The target is a thioesterase family protein from Nitriliruptor.

Target sequence: MRPGPPRGDSTSIELTVTPDHAAHIVPGAPALCTAPALLQAAEGLARQLLTPHLEAGEVAAAVKVDVTIRSPLPVGTALTLTATVASVTHNQLVCEVLARRDGAIAARGSVEHRVVDGRVYADEIAAVSPTVAG

Starting minibinder: GKMSKEEFAEAAREALDENPGSNNLGFDAVEEIAKKNGISSEETVDEIFAESIALDGEEIIKLLVEAAQ

Structure prediction before any mutation:
Amino acid sequence: MRPGPPRGDSTSIELTVTPDHAAHIVPGAPALCTAPALLQAAEGLARQLLTPHLEAGEVAAAVKVDVTIRSPLPVGTALTLTATVASVTHNQLVCEVLARRDGAIAARGSVEHRVVDGRVYADEIAAVSPTVAG
Amino acid sequence: GKMSKEEFAEAAREALDENPGSNNLGFDAVEEIAKKNGISSEETVDEIFAESIALDGEEIIKLLVEAAQ
Repeated sequence: MRPGPPRGDSTSIELTVTPDHAAHIVPGAPALCTAPALLQAAEGLARQLLTPHLEAGEVAAAVKVDVTIRSPLPVGTALTLTATVASVTHNQLVCEVLARRDGAIAARGSVEHRVVDGRVYADEIAAVSPTVAG
Repeated sequence: GKMSKEEFAEAAREALDENPGSNNLGFDAVEEIAKKNGISSEETVDEIFAESIALDGEEIIKLLVEAAQ
């Protein structure tokens, strides 16, 4: 990426917790947004900041994603997720993601993407594949 | 009795040095620094974290010092 998105660039999405992305933790209580579902939403939002800055032939892979859920997020909870560029180099983007309910932070996370030439990455994949053929 | 602004800034800088690979301290580190230095309002701590995301270490220290007033 030359240039990548500048530090402080941000994007937001509104989402509502759905049953497809929730699990029951306490029998008889409402289902709660899972950490994996929130991880996936955070990674996708950070990728939206990254994608316009990919040069021809570049690909991006998430190499670290974390989230902390500060309070339970029942099905039906309306969230605003905001990803902000925290750190950027020619081959790396780190975004911080904040999930707000009614303006208060209910969850937060961090997403690190590696940017690499697609042919270089294909060679890396081949080198670690159990059925490397031909 | 409270920690002076200079003492507060030094404590925040020490915490930043414990995370030398990033300008973003991570939420838990900034929250702990804020709470340890007398900033206990969850709304204030959340506002600090949101504002700190794209800041350099010295800017984060300034933000924490101002919030401690």

Every structure and outcome here is a computed prediction, and no binding has been measured.

Introduced into the starting binder, valine in place of Asp46 and glutamate in place of Ala50 produce a predicted loss in binding. Asp46 forms a salt bridge with the target's Arg70 and rests against its Ile105, while Ala50 grazes its Leu98 and Arg100. The mutant cannot be placed reliably, perhaps because valine has no charge to offer or glutamate needs more room. The starting binder remains the incumbent, the best design so far.

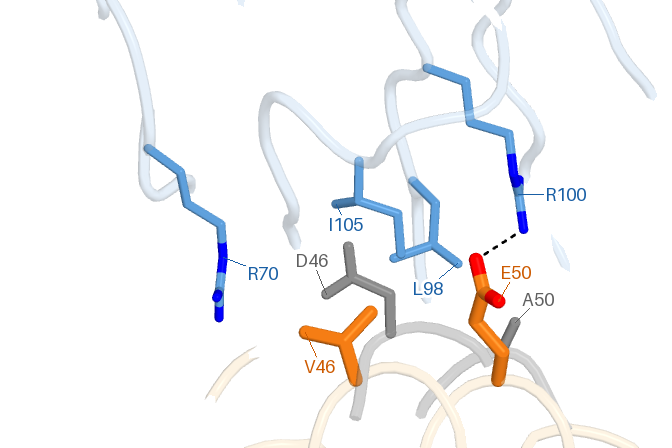
Valine in place of Asp46 and glutamate in place of Ala50, with old side chains gray, new ones orange, and target Arg70, Leu98, Arg100 and Ile105 blue. Only one of the repeated predictions is pictured each time, with dashes for its possible hydrogen bonds; some don't hold up in repeat predictions, and the text doesn't count them.

The predicted outcome for asparagine in place of Asp28 and aspartate in place of Glu31, compared with the incumbent, is a gain. Both original acids pair with target Arg108. Now Asn28 hydrogen bonds to target Thr68 and Arg108, and Asp31 bridges target Arg70 and Arg108. The binder shifts, giving up contacts at Phe27 and Ala54 but gaining hydrogen bonds from Ser22 to target Asp66 and from Asn24 to target Thr68 and Arg108. This wider polar network may explain the gain, and both mutations carry forward.

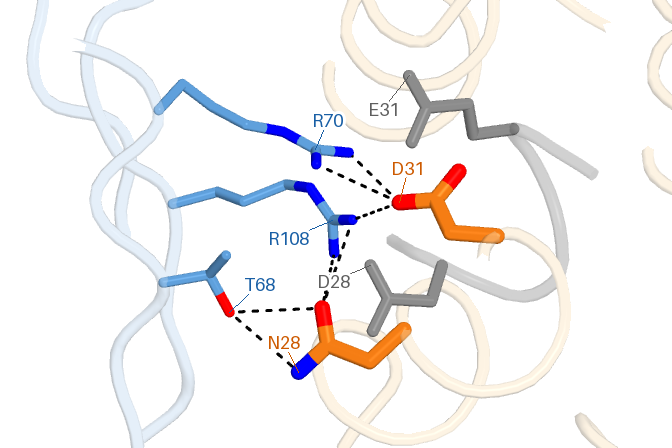
Asparagine in place of Asp28 and aspartate in place of Glu31, beside target Thr68, Arg70 and Arg108.

When glycine in place of Asp31 and aspartate in place of Glu42 are applied, binding should weaken sharply. Both original residues form salt bridges with target Arg70, and the mutant has no dependable pose. Glycine removes a charge and may loosen the helix, while aspartate shortens the other acid's reach.

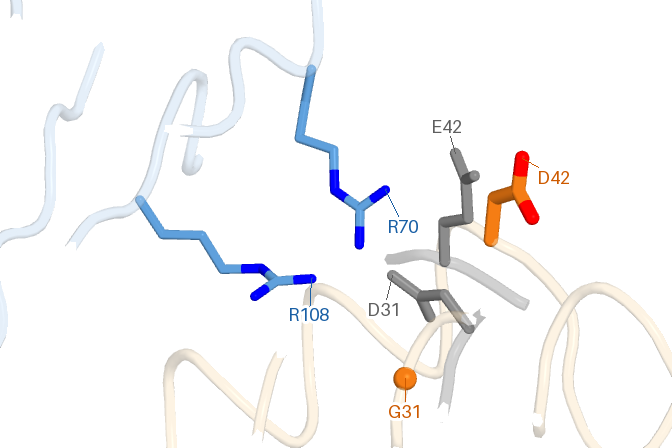
Glycine in place of Asp31 and aspartate in place of Glu42, overlaid on the earlier pose with target Arg70 and Arg108.

With lysine in place of Asn23 and serine in place of Leu55, the binder is predicted to outperform the incumbent. Position 23 still lies against target Glu96, now hydrogen bonding through backbone, although lysine brings a like charge near target Arg7. Ser55 and Ala54 gain backbone hydrogen bonds to that arginine as Ile53 loses one, and Asn24 gains one to target Glu96. These may outweigh the loss of Asp31's bridge to target Arg108. Both mutations are kept.

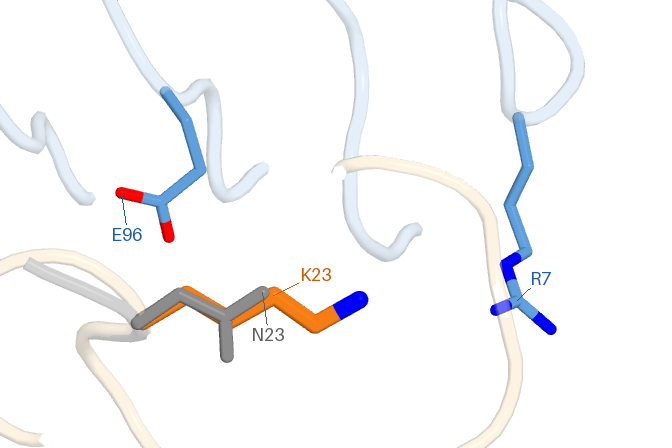
Lysine in place of Asn23, near target Arg7 and Glu96.

Asparagine in place of Ser22 and glutamate in place of Ala54 yield a much looser binder in the prediction. Ser22 hydrogen bonds to target Asp66, and Ala54 sits against target Arg7. Either small residue may occupy a tight space, but the new complex is too uncertain to tell.

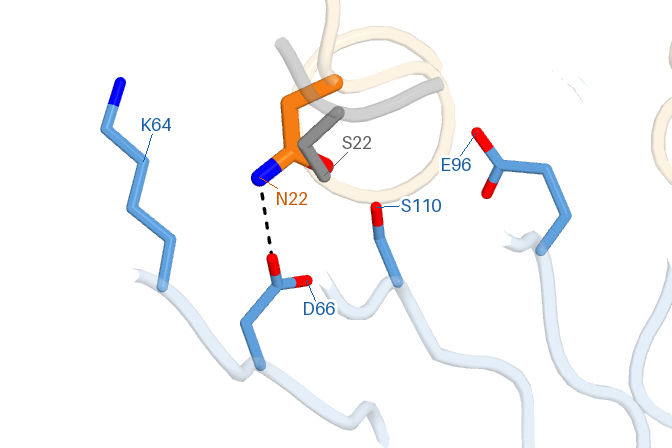
Asparagine in place of Ser22, among target Lys64, Asp66, Glu96 and Ser110.

Within the binder, glutamate in place of Asp46 and histidine in place of Ala54 greatly decrease predicted affinity. Asp46 bridges target Arg70 and Arg108, Ala54 makes a backbone hydrogen bond to target Arg7, and no clear arrangement emerges without them. Since the acid's charge is preserved, added length or bulk is a plausible cause.

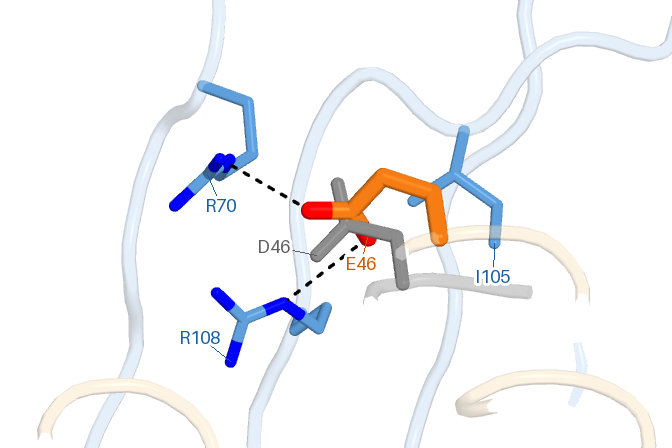
Glutamate in place of Asp46, beside target Arg70, Ile105 and Arg108.

Introduced into the incumbent, aspartate in place of Gly21 and aspartate in place of Glu58 produce a computed gain in binding. Where glycine only skims the surface, Asp21 hydrogen bonds to target Gln92 and lies against target Glu112 despite their like charges. Position 58 has no lasting target contact either way. The pair carries forward, though neither mutation can be credited alone.

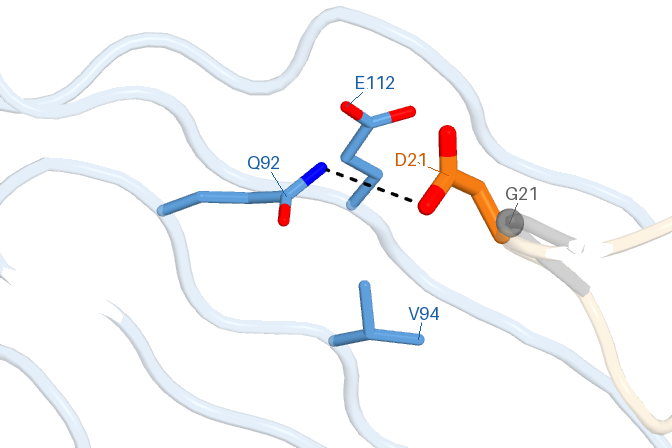
Aspartate in place of Gly21, near target Gln92, Val94 and Glu112.

Against the incumbent, the modelled outcome for tyrosine in place of Asn28 and glutamate in place of Ser55 is a large loss. Asn28 hydrogen bonds to target Thr68 and Arg108, and Ser55 has a backbone bond to target Arg7. The mutant's placement is unresolved, and an aromatic ring may be too large for asparagine's polar niche.

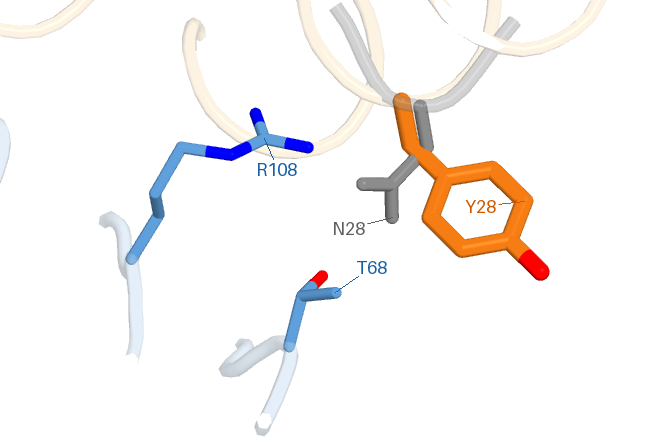
Tyrosine in place of Asn28, superimposed on the earlier pose with target Thr68 and Arg108.

When methionine in place of Ser40 is applied, binding should strengthen. Neither residue at this loop position touches the target consistently, so the contacts do not explain the result. This design becomes the incumbent.

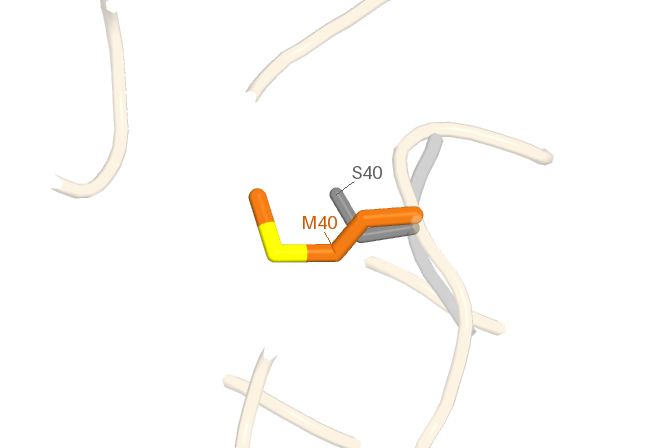
Methionine in place of Ser40, with no target residue near enough to draw.

With leucine in place of Lys23 and alanine in place of Asp46, the binder is expected to fall far short of the incumbent. Lys23 leans on target Glu96, and Asp46 pairs with target Arg70 and Arg108. No convincing complex forms, plausibly because both replacements remove charges that complement the target.

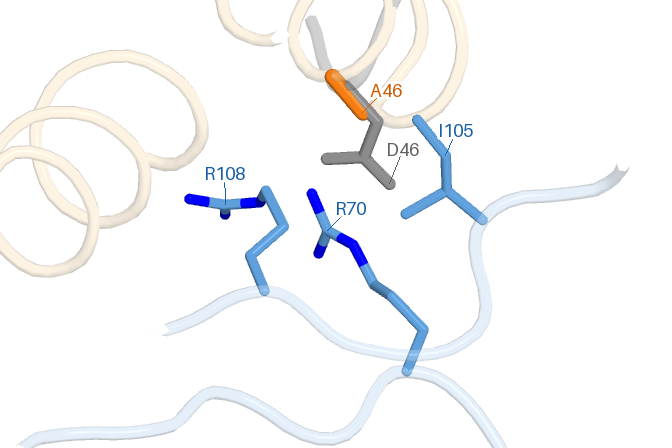
Alanine in place of Asp46, laid onto the earlier pose with target Arg70, Ile105 and Arg108.

Threonine in place of Lys23 and tyrosine in place of Glu47 yield far looser predicted binding. Lys23 contacts target Glu96, whereas Glu47 only brushes target Arg100 and Ile105. The new contacts cannot be assigned, but branched threonine may disturb its helix, or tyrosine may crowd the interface's edge.

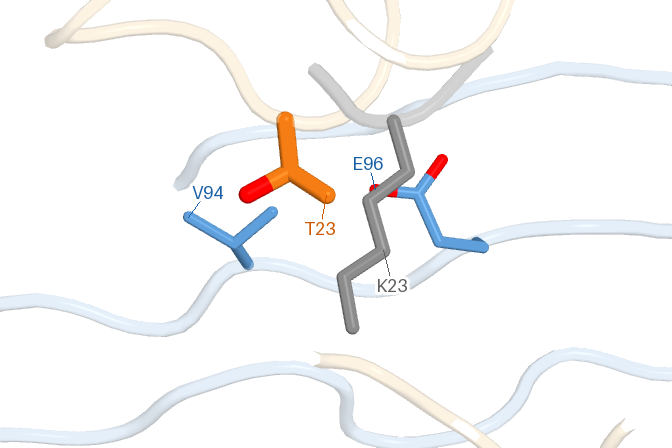
Threonine in place of Lys23, overlaid on the earlier pose with target Val94 and Glu96.

Within the binder, asparagine in place of Lys23 and proline in place of Ala54 steeply decrease computed affinity. The original residues make backbone hydrogen bonds to target Glu96 and Arg7 respectively, and the mutant has no trustworthy pose. Earlier designs accommodate Asn23, so suspicion falls on proline constraining the loop, though it is not tested alone.

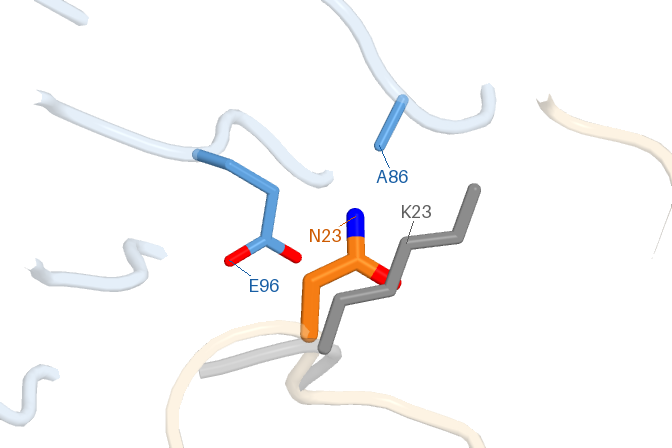
Asparagine in place of Lys23, set on the earlier pose with target Ala86 and Glu96.

Introduced into the incumbent, glycine in place of Asp21 and leucine in place of Ser55 produce essentially no net change in predicted binding. The hydrogen bond to target Gln92 disappears, while Leu55 makes a backbone bond to target Arg7, which Ser55 by now scarcely reaches. These reversions may offset each other, or both may matter little. The incumbent stands.

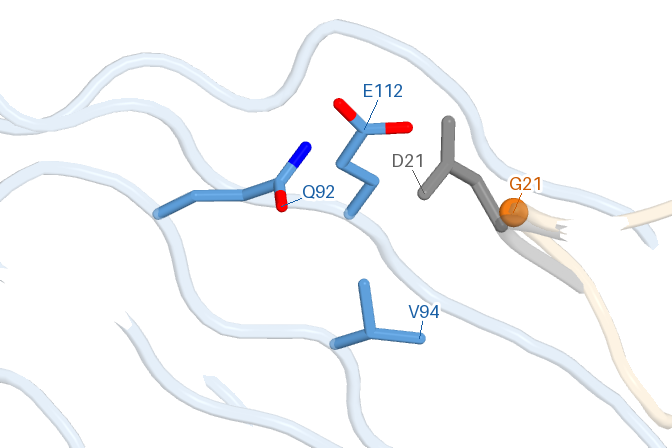
Glycine in place of Asp21, near target Gln92, Val94 and Glu112.

The expected outcome for histidine in place of Asn24, relative to the incumbent, is a loss. Asn24 hydrogen bonds to target Asp66, Thr68 and Arg108. Histidine touches more of the target's strands but drops the Thr68 bond, and binder Asp21 loses its hold on target Gln92. Precise polar pairing appears to matter more here than added surface.

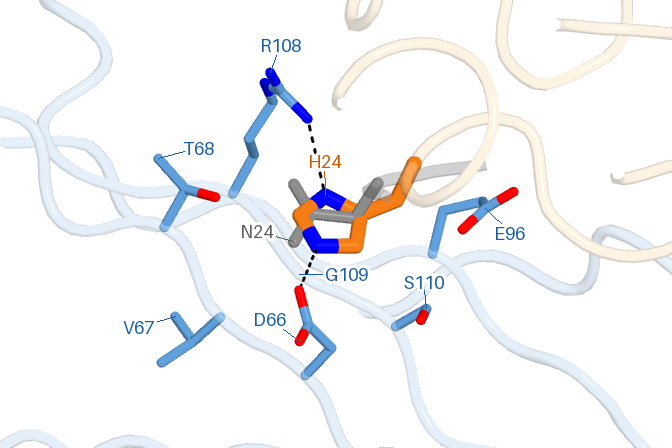
Histidine in place of Asn24, among target residues including Asp66, Thr68, Glu96 and Arg108.

When isoleucine in place of Ala50 is applied, binding should weaken. Alanine rests on target Leu98, and isoleucine also reaches target Ile105. Meanwhile, a backbone bond of binder Asn24 moves from target Arg108 to Ser110, suggesting that the extra bulk nudges the binder out of its favored position.

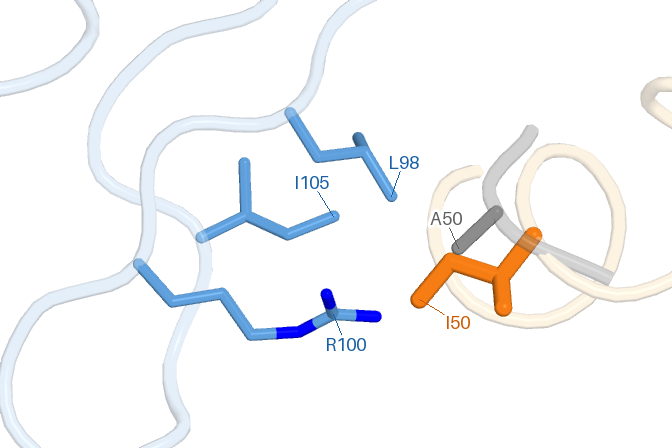
Isoleucine in place of Ala50, beside target Leu98, Arg100 and Ile105.

With aspartate in place of Glu47, the binder roughly matches the incumbent in predicted binding. Glutamate has glancing contact with target Arg100 and Ile105, and aspartate only with the latter, so this peripheral acid's length seems unimportant. Glu47 stays.

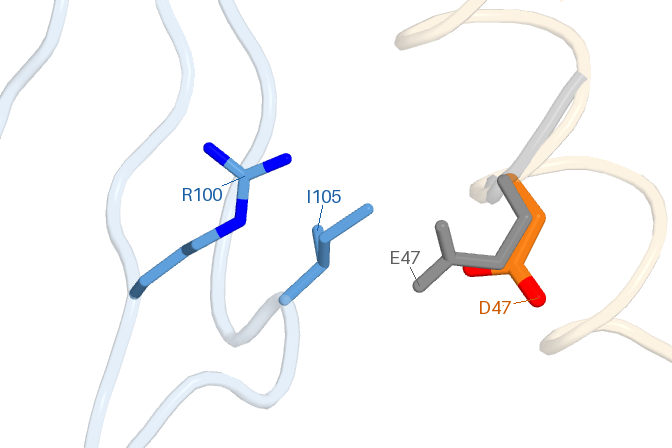
Aspartate in place of Glu47, near target Arg100 and Ile105.

Glutamine in place of Ser22 yields what is modelled as a far looser binder. The longer side chain lies against target Lys64 and Ser110 instead of hydrogen bonding to target Asp66. Binder Asp21 also loses its bond to target Gln92, and Asn24 its backbone bond to target Glu96. Together with the earlier design carrying Asn22, this suggests that the loop needs serine's short reach.

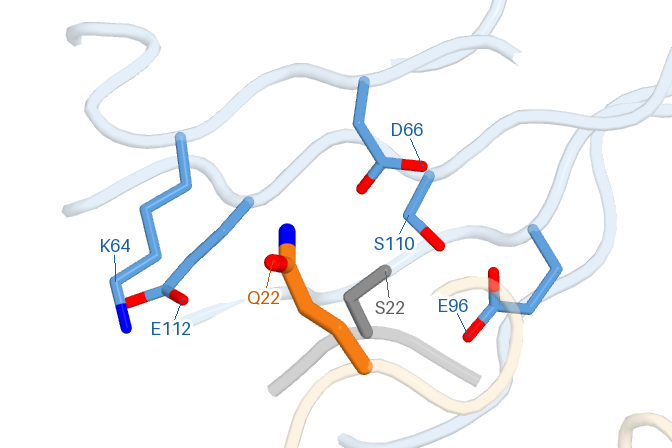
Glutamine in place of Ser22, among target Lys64, Asp66, Glu96, Ser110 and Glu112.

Within the binder, valine in place of Phe49 greatly decreases expected affinity. From the third helix, the ring covers target Glu96, Leu98 and Arg108, whereas valine reaches only the arginine. Binder Asp21, Asn24 and Glu42 also lose or exchange contacts, so the ring probably helps seat the whole interface.

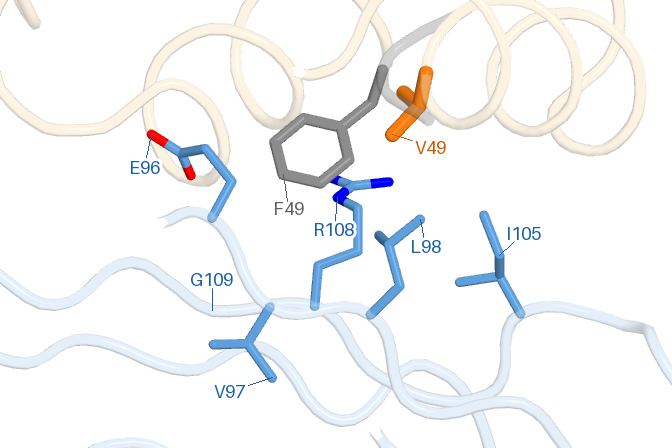
Valine in place of Phe49, facing target residues including Glu96, Leu98 and Arg108.

The best design overall is the one that introduces Met40, and it also carries Asp21, Lys23, Asn28, Asp31, Ser55 and Asp58. It is predicted to bind far better than the starting binder, with a confidently modelled interface.

Final sequence: GKMSKEEFAEAAREALDENPDSKNLGFNAVDEIAKKNGIMSEETVDEIFAESIASDGDEIIKLLVEAAQ

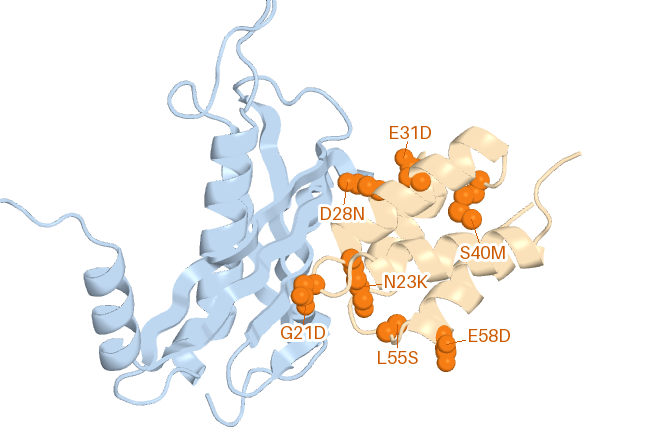
The final complex, with the target pale blue, the binder pale orange and side chains that differ from the start as orange spheres.

Against this target, the predictions favor compact polar side chains in and just before the binder's second helix. Ser22, Asn24 and Asn28 share a hydrogen bond network with target Asp66, Thr68 and Arg108, while Lys23 rests on target Glu96. They also favor acids facing the target's arginines: Asp31, Glu42 and Asp46 at Arg70, Asp46 again at Arg108, and Asp56 at Arg7. Support for the acids is less direct, coming from contacts and paired mutations.

For packing, the predictions prefer a large aromatic residue at binder position 49 and a small one at 50, both against target Leu98, with Ile53 over target Thr84 and Ala86 and Ala54 beside target Arg7. Binder positions 21, 47 and 55 tolerate some variation. The changes to avoid are enlarging Ser22, Asn24 or Ala50 and shrinking Phe49. On the evidence of paired mutations, replacing Asp46 or Ala54 or adding bulk at position 28 is also disfavored.